Designing a small helical protein to bind phosphoglycerate mutase, trial by trial

Our target is a phosphoglycerate mutase, the 2,3-diphosphoglycerate-dependent kind, from Gammaproteobacteria.

The target's sequence: MKLFVMRHGEAAPQQASKILGGQTYNSDAERELTARGEREVEASTQWLREHYAEIDLAITSTLVRAQQTLDIVQTGIPLKQIEVSAEVTPSSDPEVFASALLARLQIEPAATVLVVSHMPFVCYLVSYLDAKVQAPLFPTAGIAVLDVDPLEMAGRLRSMTAPPEC

The binder we start from, 82 residues long: SAEEYREALEILKRLGEEARSGDREELVKALESLGGDDPFFKKHLEKAKKAKSSRAWLKAFRLALHTVEYLTEKALAAAEAQ

Backbone model:
Amino acid sequence: MKLFVMRHGEAAPQQASKILGGQTYNSDAERELTARGEREVEASTQWLREHYAEIDLAITSTLVRAQQTLDIVQTGIPLKQIEVSAEVTPSSDPEVFASALLARLQIEPAATVLVVSHMPFVCYLVSYLDAKVQAPLFPTAGIAVLDVDPLEMAGRLRSMTAPPEC
Amino acid sequence: SAEEYREALEILKRLGEEARSGDREELVKALESLGGDDPFFKKHLEKAKKAKSSRAWLKAFRLALHTVEYLTEKALAAAEAQ
Repeated sequence: MKLFVMRHGEAAPQQASKILGGQTYNSDAERELTARGEREVEASTQWLREHYAEIDLAITSTLVRAQQTLDIVQTGIPLKQIEVSAEVTPSSDPEVFASALLARLQIEPAATVLVVSHMPFVCYLVSYLDAKVQAPLFPTAGIAVLDVDPLEMAGRLRSMTAPPEC
Repeated sequence: SAEEYREALEILKRLGEEARSGDREELVKALESLGGDDPFFKKHLEKAKKAKSSRAWLKAFRLALHTVEYLTEKALAAAEAQ
């Protein structure tokens, strides 16, 4: 099967503010895509559509910037099933997630799966599935394409795609 | 029953938390008591029993564990839909 591991698009930094003499911060989970981040994701989505007809299962993190990334992907390529998961956040364990995903795919196969997540999760997930690759760096909206055998919990990194500079 | 499936999921969660550092024979025995005749579960559990490294152990044991977990979650969903 094909596994697409995608880093969210460029996101706005956390903002600090003072309210009634204290400090209040916009949470990391609430950081949103920038206009540049949206254009990056549109470009990566076009690349996906040019090479693949559909995504059978899409999994995105609970963080806003990841969900916004998937919302844009959905505008350019059909997503048959969408899931929001707390198991693909920046602090999540990619080995546990991979085991759960591949166990599921043994029982309920999917030809194409997209995972939208964050650094460092995305790079460790790729290196876990392909033992010949050390944690590759992802540009924002970058996509790693892997061939994966769920029965062997083994993958091969086939390409890394970055959006062109706009 | 739904209650029994929920109890099994709690045990599976604890086994997952102990997979890296726990006693392998105790973990295997506990997982065997929860797993059925599923061929993927049996394949992965046998691979875990034969594992020579921590990496091979974790991969095989976690695949066996999450196979049982997924099947149990499906059974729970079906029971709650009745």

Every structure and every binding outcome I describe is computed, and none of it has been measured at the bench.

Trial 1 pairs two substitutions, F40W on the binder's helix 3 and L63Q on its helix 4. My guess is that the pair weakens binding. In the starting design, F40 lies against Q106 and L151 of the target, while L63 sits among L102, A103 and M153. After the change, the model can't settle on a position for either new side chain. Glutamine is polar and those neighbors of L63 are largely greasy, which may be part of the trouble, but the two changes arrive together and I can't divide the blame. The starting design stays the current lead.

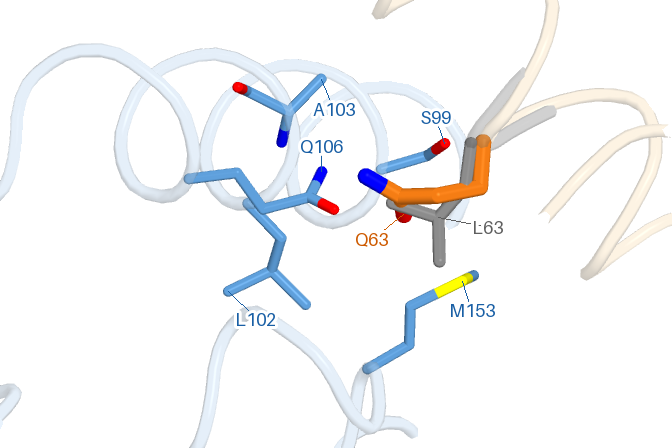
Close-up of L63Q, with the old side chain in gray, the new one in orange, and the target's S99, L102, A103, Q106 and M153 in blue. In every panel, a dashed line is a polar contact in that particular model; the text follows the consensus of the predictions, so the two can differ.

Trial 2 is a single substitution, D38H, in a loop of the binder. The D38H variant's engagement with the target likely intensifies. Yet neither the old aspartate nor the new histidine holds a steady contact with the target, so the contacts don't explain the gain. H38 is carried forward, and this design becomes the current lead.

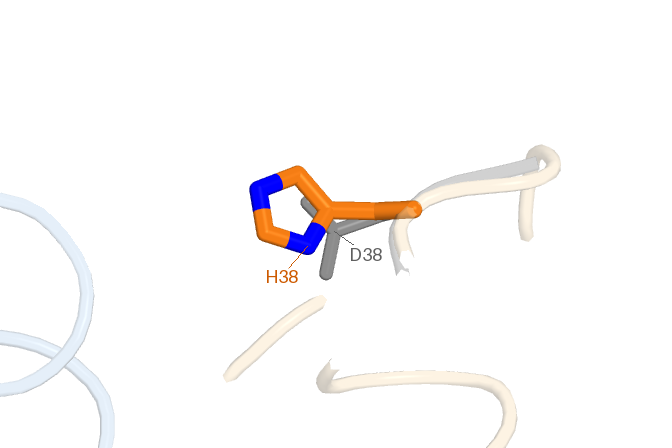
Close-up of D38H, where no target residue is close enough to be drawn.

Trial 3 changes three positions on helix 3: F40M, H44F and K47A. With all three in place, binding is predicted to weaken severely. M40 still rests on the target's Q106 and L151, as F40 did. F44 keeps touching Q106 but gives up the hydrogen bond that H44 made to it. A47 is too short to replace K47's salt bridge with E152, and neighboring K43 loses its own salt bridge to that glutamate. R20 picks up a salt bridge with D93, which evidently doesn't compensate. The lost polar and charged contacts probably matter here, though no one change can be singled out. The lead stands.

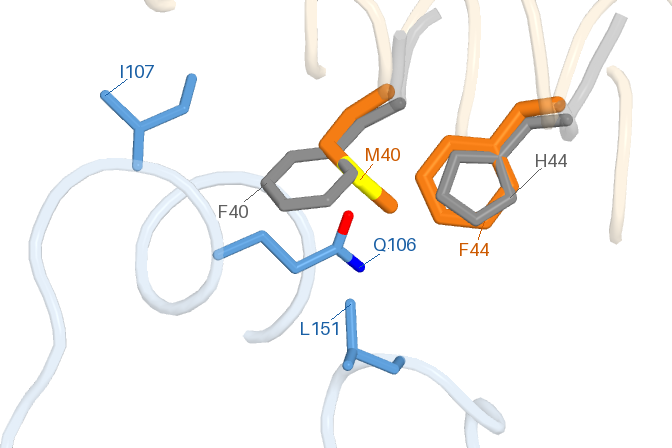
Close-up of F40M and H44F, with the target's Q106, I107 and L151.

Trial 4 moves to helix 4 with K59N and Y70L. Consider the two together: relative to the current lead, the predicted affinity of this binder for the target is greatly lowered. K59 had been lying along M153, a strand residue of the target. Y70 had been covering R104, I107 and E108, with a hydrogen bond to E108 as well. Neither replacement gets a position the model trusts. Leucine has no aromatic ring and no hydroxyl, so it can't offer what tyrosine did, but K59N may share the responsibility. The lead is unchanged.

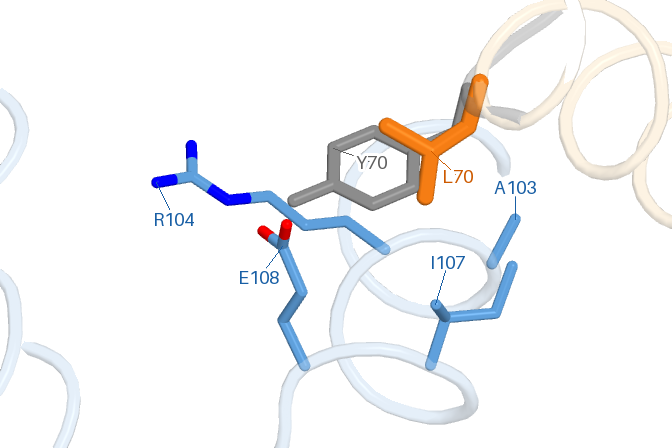
Close-up of Y70L, with the target's A103, R104, I107 and E108.

Trial 5 returns to Y70, this time as Y70R, alongside R62S, also on helix 4. My guess is that this combination weakens binding badly. R62 had formed a salt bridge with E95 on a target helix, and S62 manages only a glancing touch on S99. R70 does form a salt bridge with E108, but it also sits close to R104, another positive charge. That repulsion is a likely cost, on top of the lost pairing with E95. Nearby, L63 comes away from A103, and H66 loses its contact with V96 and its hydrogen bond to the backbone of A100. We keep the same lead.

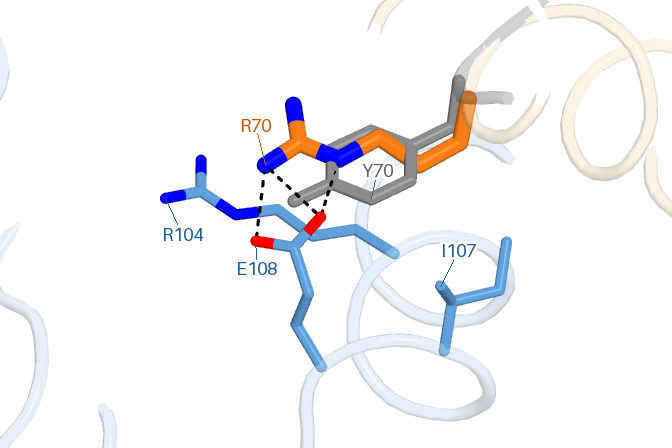
Close-up of Y70R, with the target's R104, I107 and E108.

Trial 6 combines F40N on helix 3 with R62K and H66R on helix 4. The triple variant's engagement with the target likely fades, and by a wide margin. Before the change, F40 covers Q106 and L151, R62 pairs with E95, and H66 nestles against V96, S99 and A100 while hydrogen bonding to A100's backbone. Afterward, none of the three new side chains has a reliable position. Arginine is bulkier than histidine and could be hard to fit beside small residues such as S99 and A100, but that is only one candidate among three changes. The lead holds.

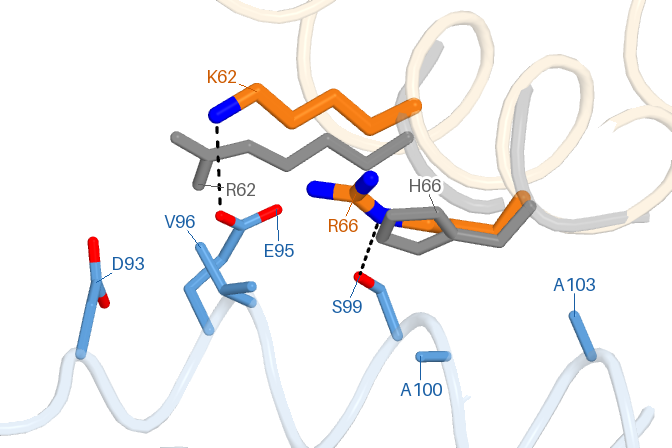
Close-up of H66R and R62K, with the target's D93, E95, V96, S99, A100 and A103.

Trial 7 goes back to helix 3 with F40Q, H44F and K47P. With these three, binding is again predicted to weaken severely. Q40 just grazes Q106 and no longer covers L151. F44 touches Q106 without the hydrogen bond. P47 has no charge to offer E152, and K43's salt bridge to E152 disappears too. H66, over on helix 4, also loses V96 and its bond to A100's backbone. Proline usually disrupts a helix, so some of the damage may lie in the binder's own shape. The lead survives.

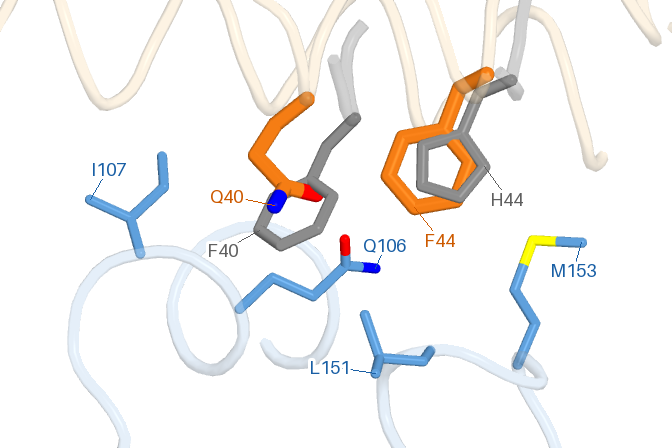
Close-up of H44F and F40Q, with the target's Q106, I107, L151 and M153.

Trial 8 is one substitution on helix 4, K74N. Consider K74N on its own: relative to the current lead, the predicted affinity of this binder for the target is lowered. K74 makes a salt bridge with E108, in a loop of the target, and N74 only brushes that residue. Asparagine is shorter and uncharged, so the lost charge pairing is the natural suspect. There are small gains, with L63 reaching L102 and T67 hydrogen bonding to Q106, while H66 loses V96 and the bond to A100's backbone. K74 stays in the lead.

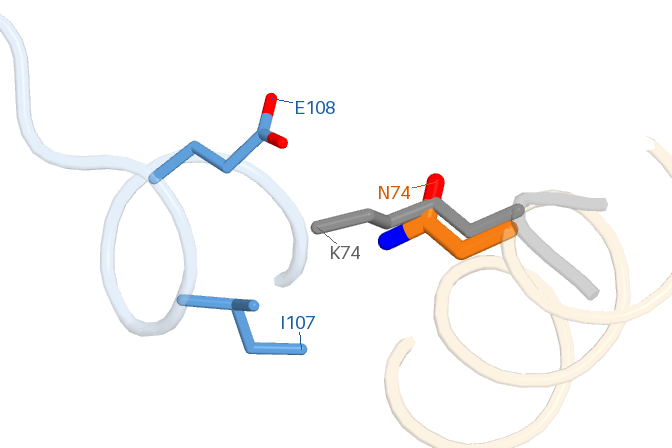
Close-up of K74N, with the target's I107 and E108.

Trial 9 joins H44Q on helix 3 with R55W on helix 4. My guess is that the pair weakens binding. H44 had both packed against Q106 and hydrogen bonded to it, whereas Q44 merely grazes L151. At position 55, arginine and tryptophan alike make only slight contact with Y128. The visible loss is therefore at 44, though the trial doesn't test that change alone. The lead is kept.

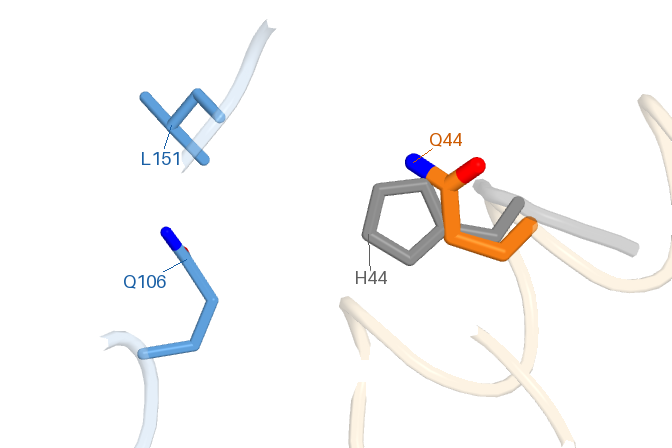
Close-up of H44Q, with the target's Q106 and L151.

Trial 10 is T67Y, on helix 4. The T67Y variant's engagement with the target likely remains steady. T67 lightly touches A103, Q106 and I107, while the larger Y67 lies firmly on Q106 and I107. Around it, contacts are traded: F40 gains A103 and H44 bonds to the backbone of L151, but H44 drops its hydrogen bond to Q106 and L63 leaves A103. Gains and losses may simply cancel. Y67 isn't carried forward.

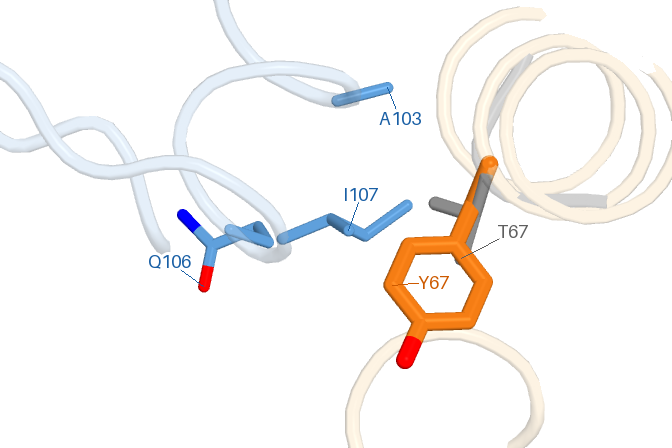
Close-up of T67Y, with the target's A103, Q106 and I107.

Trial 11 puts R6K on helix 1 together with F40L on helix 3. With R6K and F40L, binding is predicted to hold steady. Position 6 has no steady contact with the target before or after. L40 keeps its place on Q106 but lets go of L151, and both K43 and K47 lose their salt bridges with E152. That is a useful surprise: the contacts alone would suggest a loss, and they don't account for this result. The lead remains as it was.

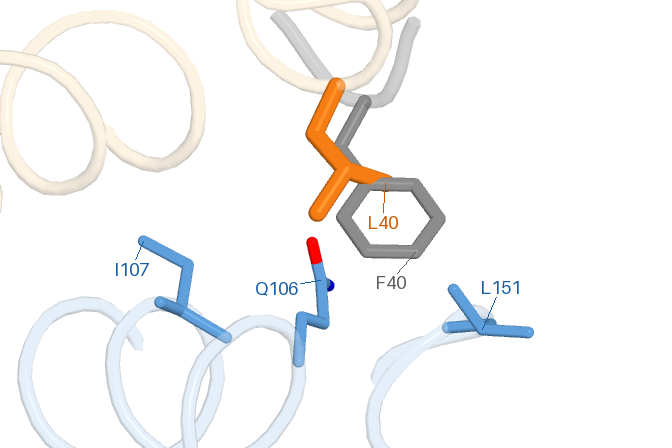
Close-up of F40L, with the target's Q106, I107 and L151.

Trial 12 makes two substitutions on helix 4, K59T and L71F. Consider the pair: relative to the current lead, the predicted affinity of this binder for the target is greatly lowered. K59 had been resting on M153 and L71 on I107, and neither replacement finds a dependable position. Threonine is much shorter than lysine and phenylalanine is bulkier than leucine, so poor fit is plausible at both sites. The trial can't say which matters more. The lead continues.

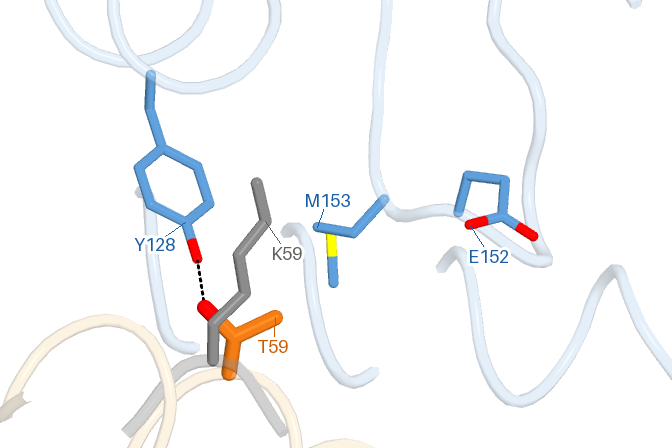
Close-up of K59T, with the target's Y128, E152 and M153.

Trial 13 brings K43I on helix 3 and A56E on helix 4. My guess is that the two leave binding unchanged. K43's salt bridge with E152 is gone, since isoleucine carries no charge, and I43 finds no steady contact in its place. Position 56 touches nothing on the target in either form. So that salt bridge seems to contribute little, unless A56E is quietly offsetting its loss. The lead doesn't move.

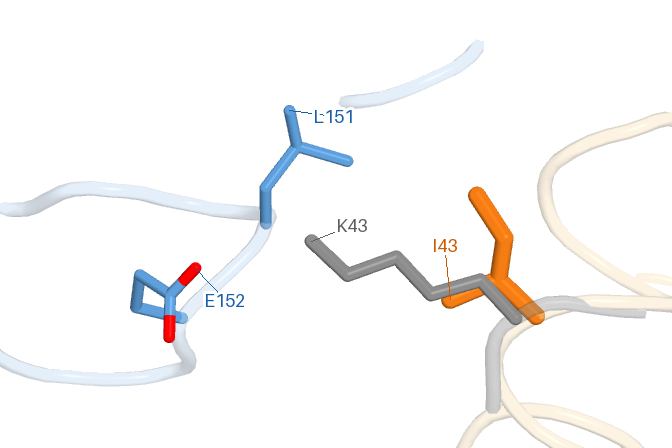
Close-up of K43I, with the target's L151 and E152.

Trial 14 tries F40R on helix 3 with K59M on helix 4. This double variant's engagement with the target likely fades, and sharply. R40 stays on L151 but loses Q106. M59 lies on both Y128 and M153, so its contacts look respectable even without lysine's charge. H66 again loses V96 and the bond to A100's backbone. The contacts give only a partial explanation for so large a drop. The lead is retained.

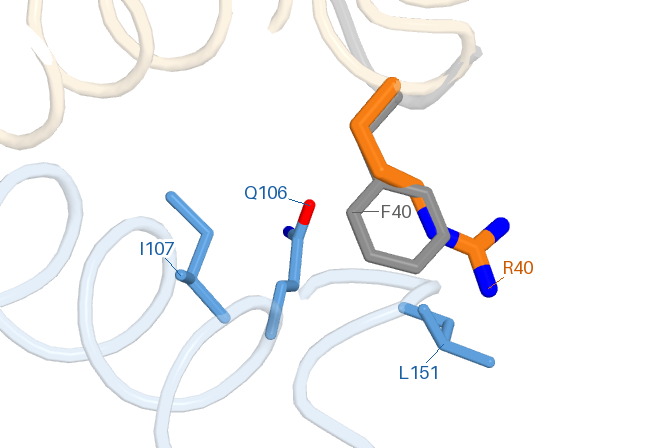
Close-up of F40R, with the target's Q106, I107 and L151.

Trial 15 pairs I11A on helix 1 with L63V on helix 4. With I11A and L63V, binding is predicted to improve. Position 11 has no steady contact with the target either way. L63 had been touching S99, A103 and M153; V63 touches S99, L102 and M153. Valine is smaller but still greasy, which suits these neighbors. H44 now reaches M153, R55 bonds to the backbone of Y128, and T67 bonds to Q106, while H66 loses V96 and its bond to A100's backbone. Which substitution earns the gain is unresolved. Both A11 and V63 enter the new current lead.

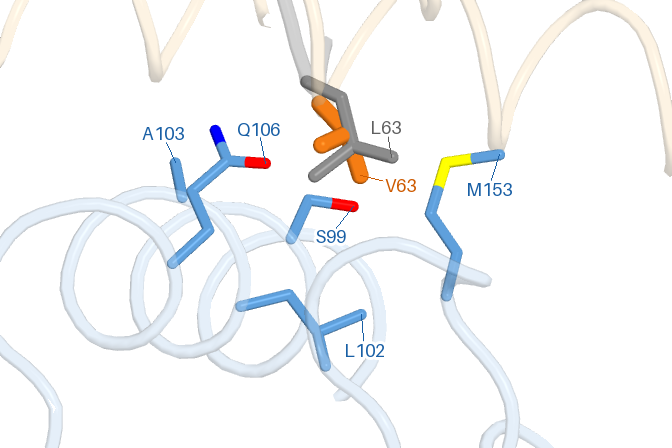
Close-up of L63V, with the target's S99, L102, A103, Q106 and M153.

Trial 16 takes F40K and H44N on helix 3 with Y70F on helix 4. Consider all three: relative to the current lead, the predicted affinity of this binder for the target is raised. K40 leaves L151 but stays on Q106 and hydrogen bonds to its backbone. N44 keeps the hydrogen bond to Q106 and the contact with M153, though not the one with L151. F70 loses tyrosine's hydrogen bond to E108, yet its ring still covers R104, I107 and E108. K47 adds a bond to the backbone of E152, while K43's salt bridge there and T67's bond to Q106 disappear. The new polar contacts on helix 3 may help, but the credit is shared. K40, N44 and F70 all go forward in the new current lead.

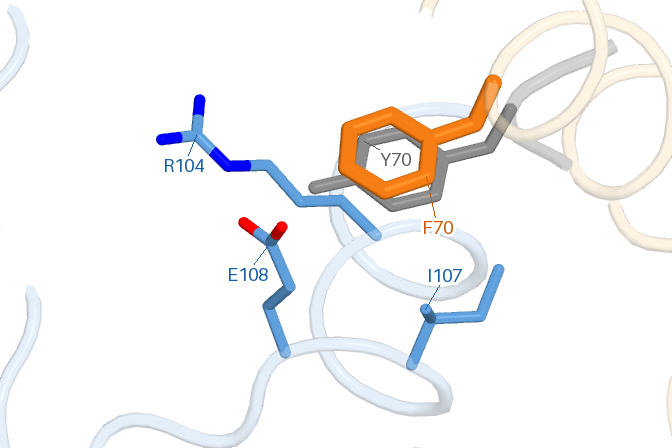
Close-up of Y70F, with the target's R104, I107 and E108.

Trial 17 sets K29R on helix 2 beside R62L on helix 4. My guess is that the pair leaves binding unchanged. Position 29 has no steady contact with the target. L62 can't form the salt bridge that R62 made with E95, and only skims S99. K40 also loses its bond to the backbone of Q106. Meanwhile R20 gains a salt bridge with D93, which may offset some of that loss. The lead stays put.

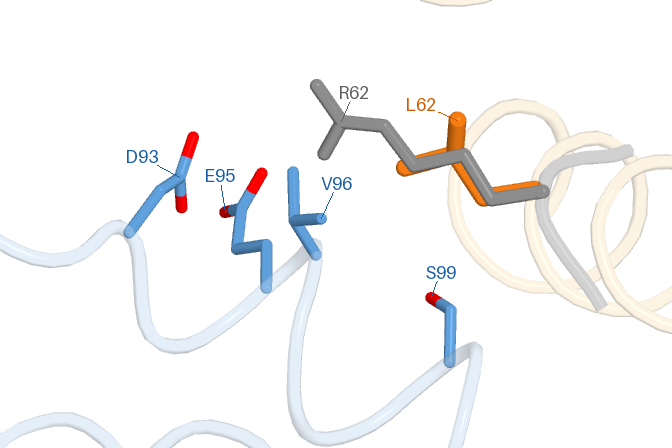
Close-up of R62L, with the target's D93, E95, V96 and S99.

Trial 18 is V28I, on helix 2. The V28I variant's engagement with the target likely remains steady. Valine and isoleucine are similar greasy side chains, and neither has a steady contact with the target here, so a flat result is easy to accept. V28 remains.

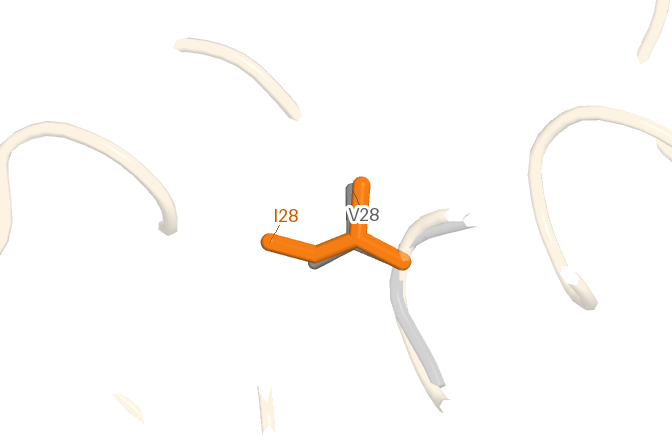
Close-up of V28I, where no target residue is close enough to be drawn.

The overall best is therefore the design from trial 16, carrying D38H, I11A, L63V, F40K, H44N and Y70F. It is predicted to bind far better than the starting design.

The best design's sequence: SAEEYREALEALKRLGEEARSGDREELVKALESLGGDHPKFKKNLEKAKKAKSSRAWLKAFRVALHTVEFLTEKALAAAEAQ

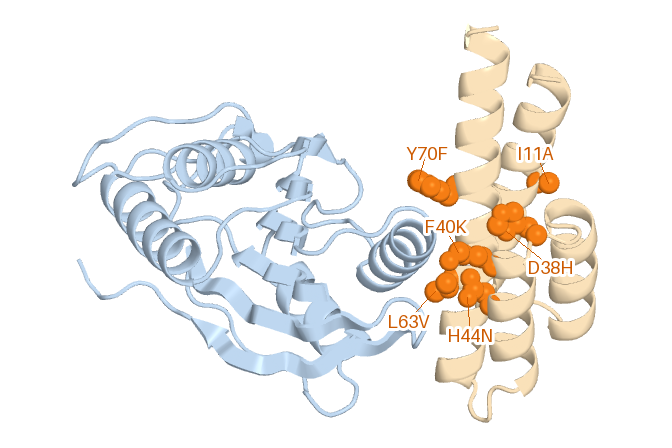
The whole final complex, with the target in pale blue, the binder in pale orange, and the side chains that differ from the start as orange spheres.

So what does this target want from a binder? The predictions favor a helix 4 that covers the target's helices with well-fitted side chains. At 63, they favor a compact greasy residue among S99, L102, A103 and M153. At 70, they favor an aromatic ring over R104 and I107; the hydroxyl looks dispensable, and leucine and arginine both appear in much weaker variants, each with a partner change. L71 on I107 and H66 beside S99 and A100 are best left alone, though their replacements were only tried in company.

Charge matters in places. K74 opposite E108 has the clearest support, because it was changed alone. K59, beside Y128 and M153, is worth keeping, since every variant that replaced it fell far behind, always with a second change. R62's pairing with E95 looks less essential, and so does K43's with E152.

On helix 3, position 44 favors a side chain that hydrogen bonds to Q106, as histidine and asparagine do. Position 40 resists a simple rule: lysine sits in the best design and leucine holds level, while arginine, asparagine and glutamine appear in much weaker combinations. What the predictions advise against is a polar residue at 63, a positive charge at 70 near R104, and giving up the lysine at 74.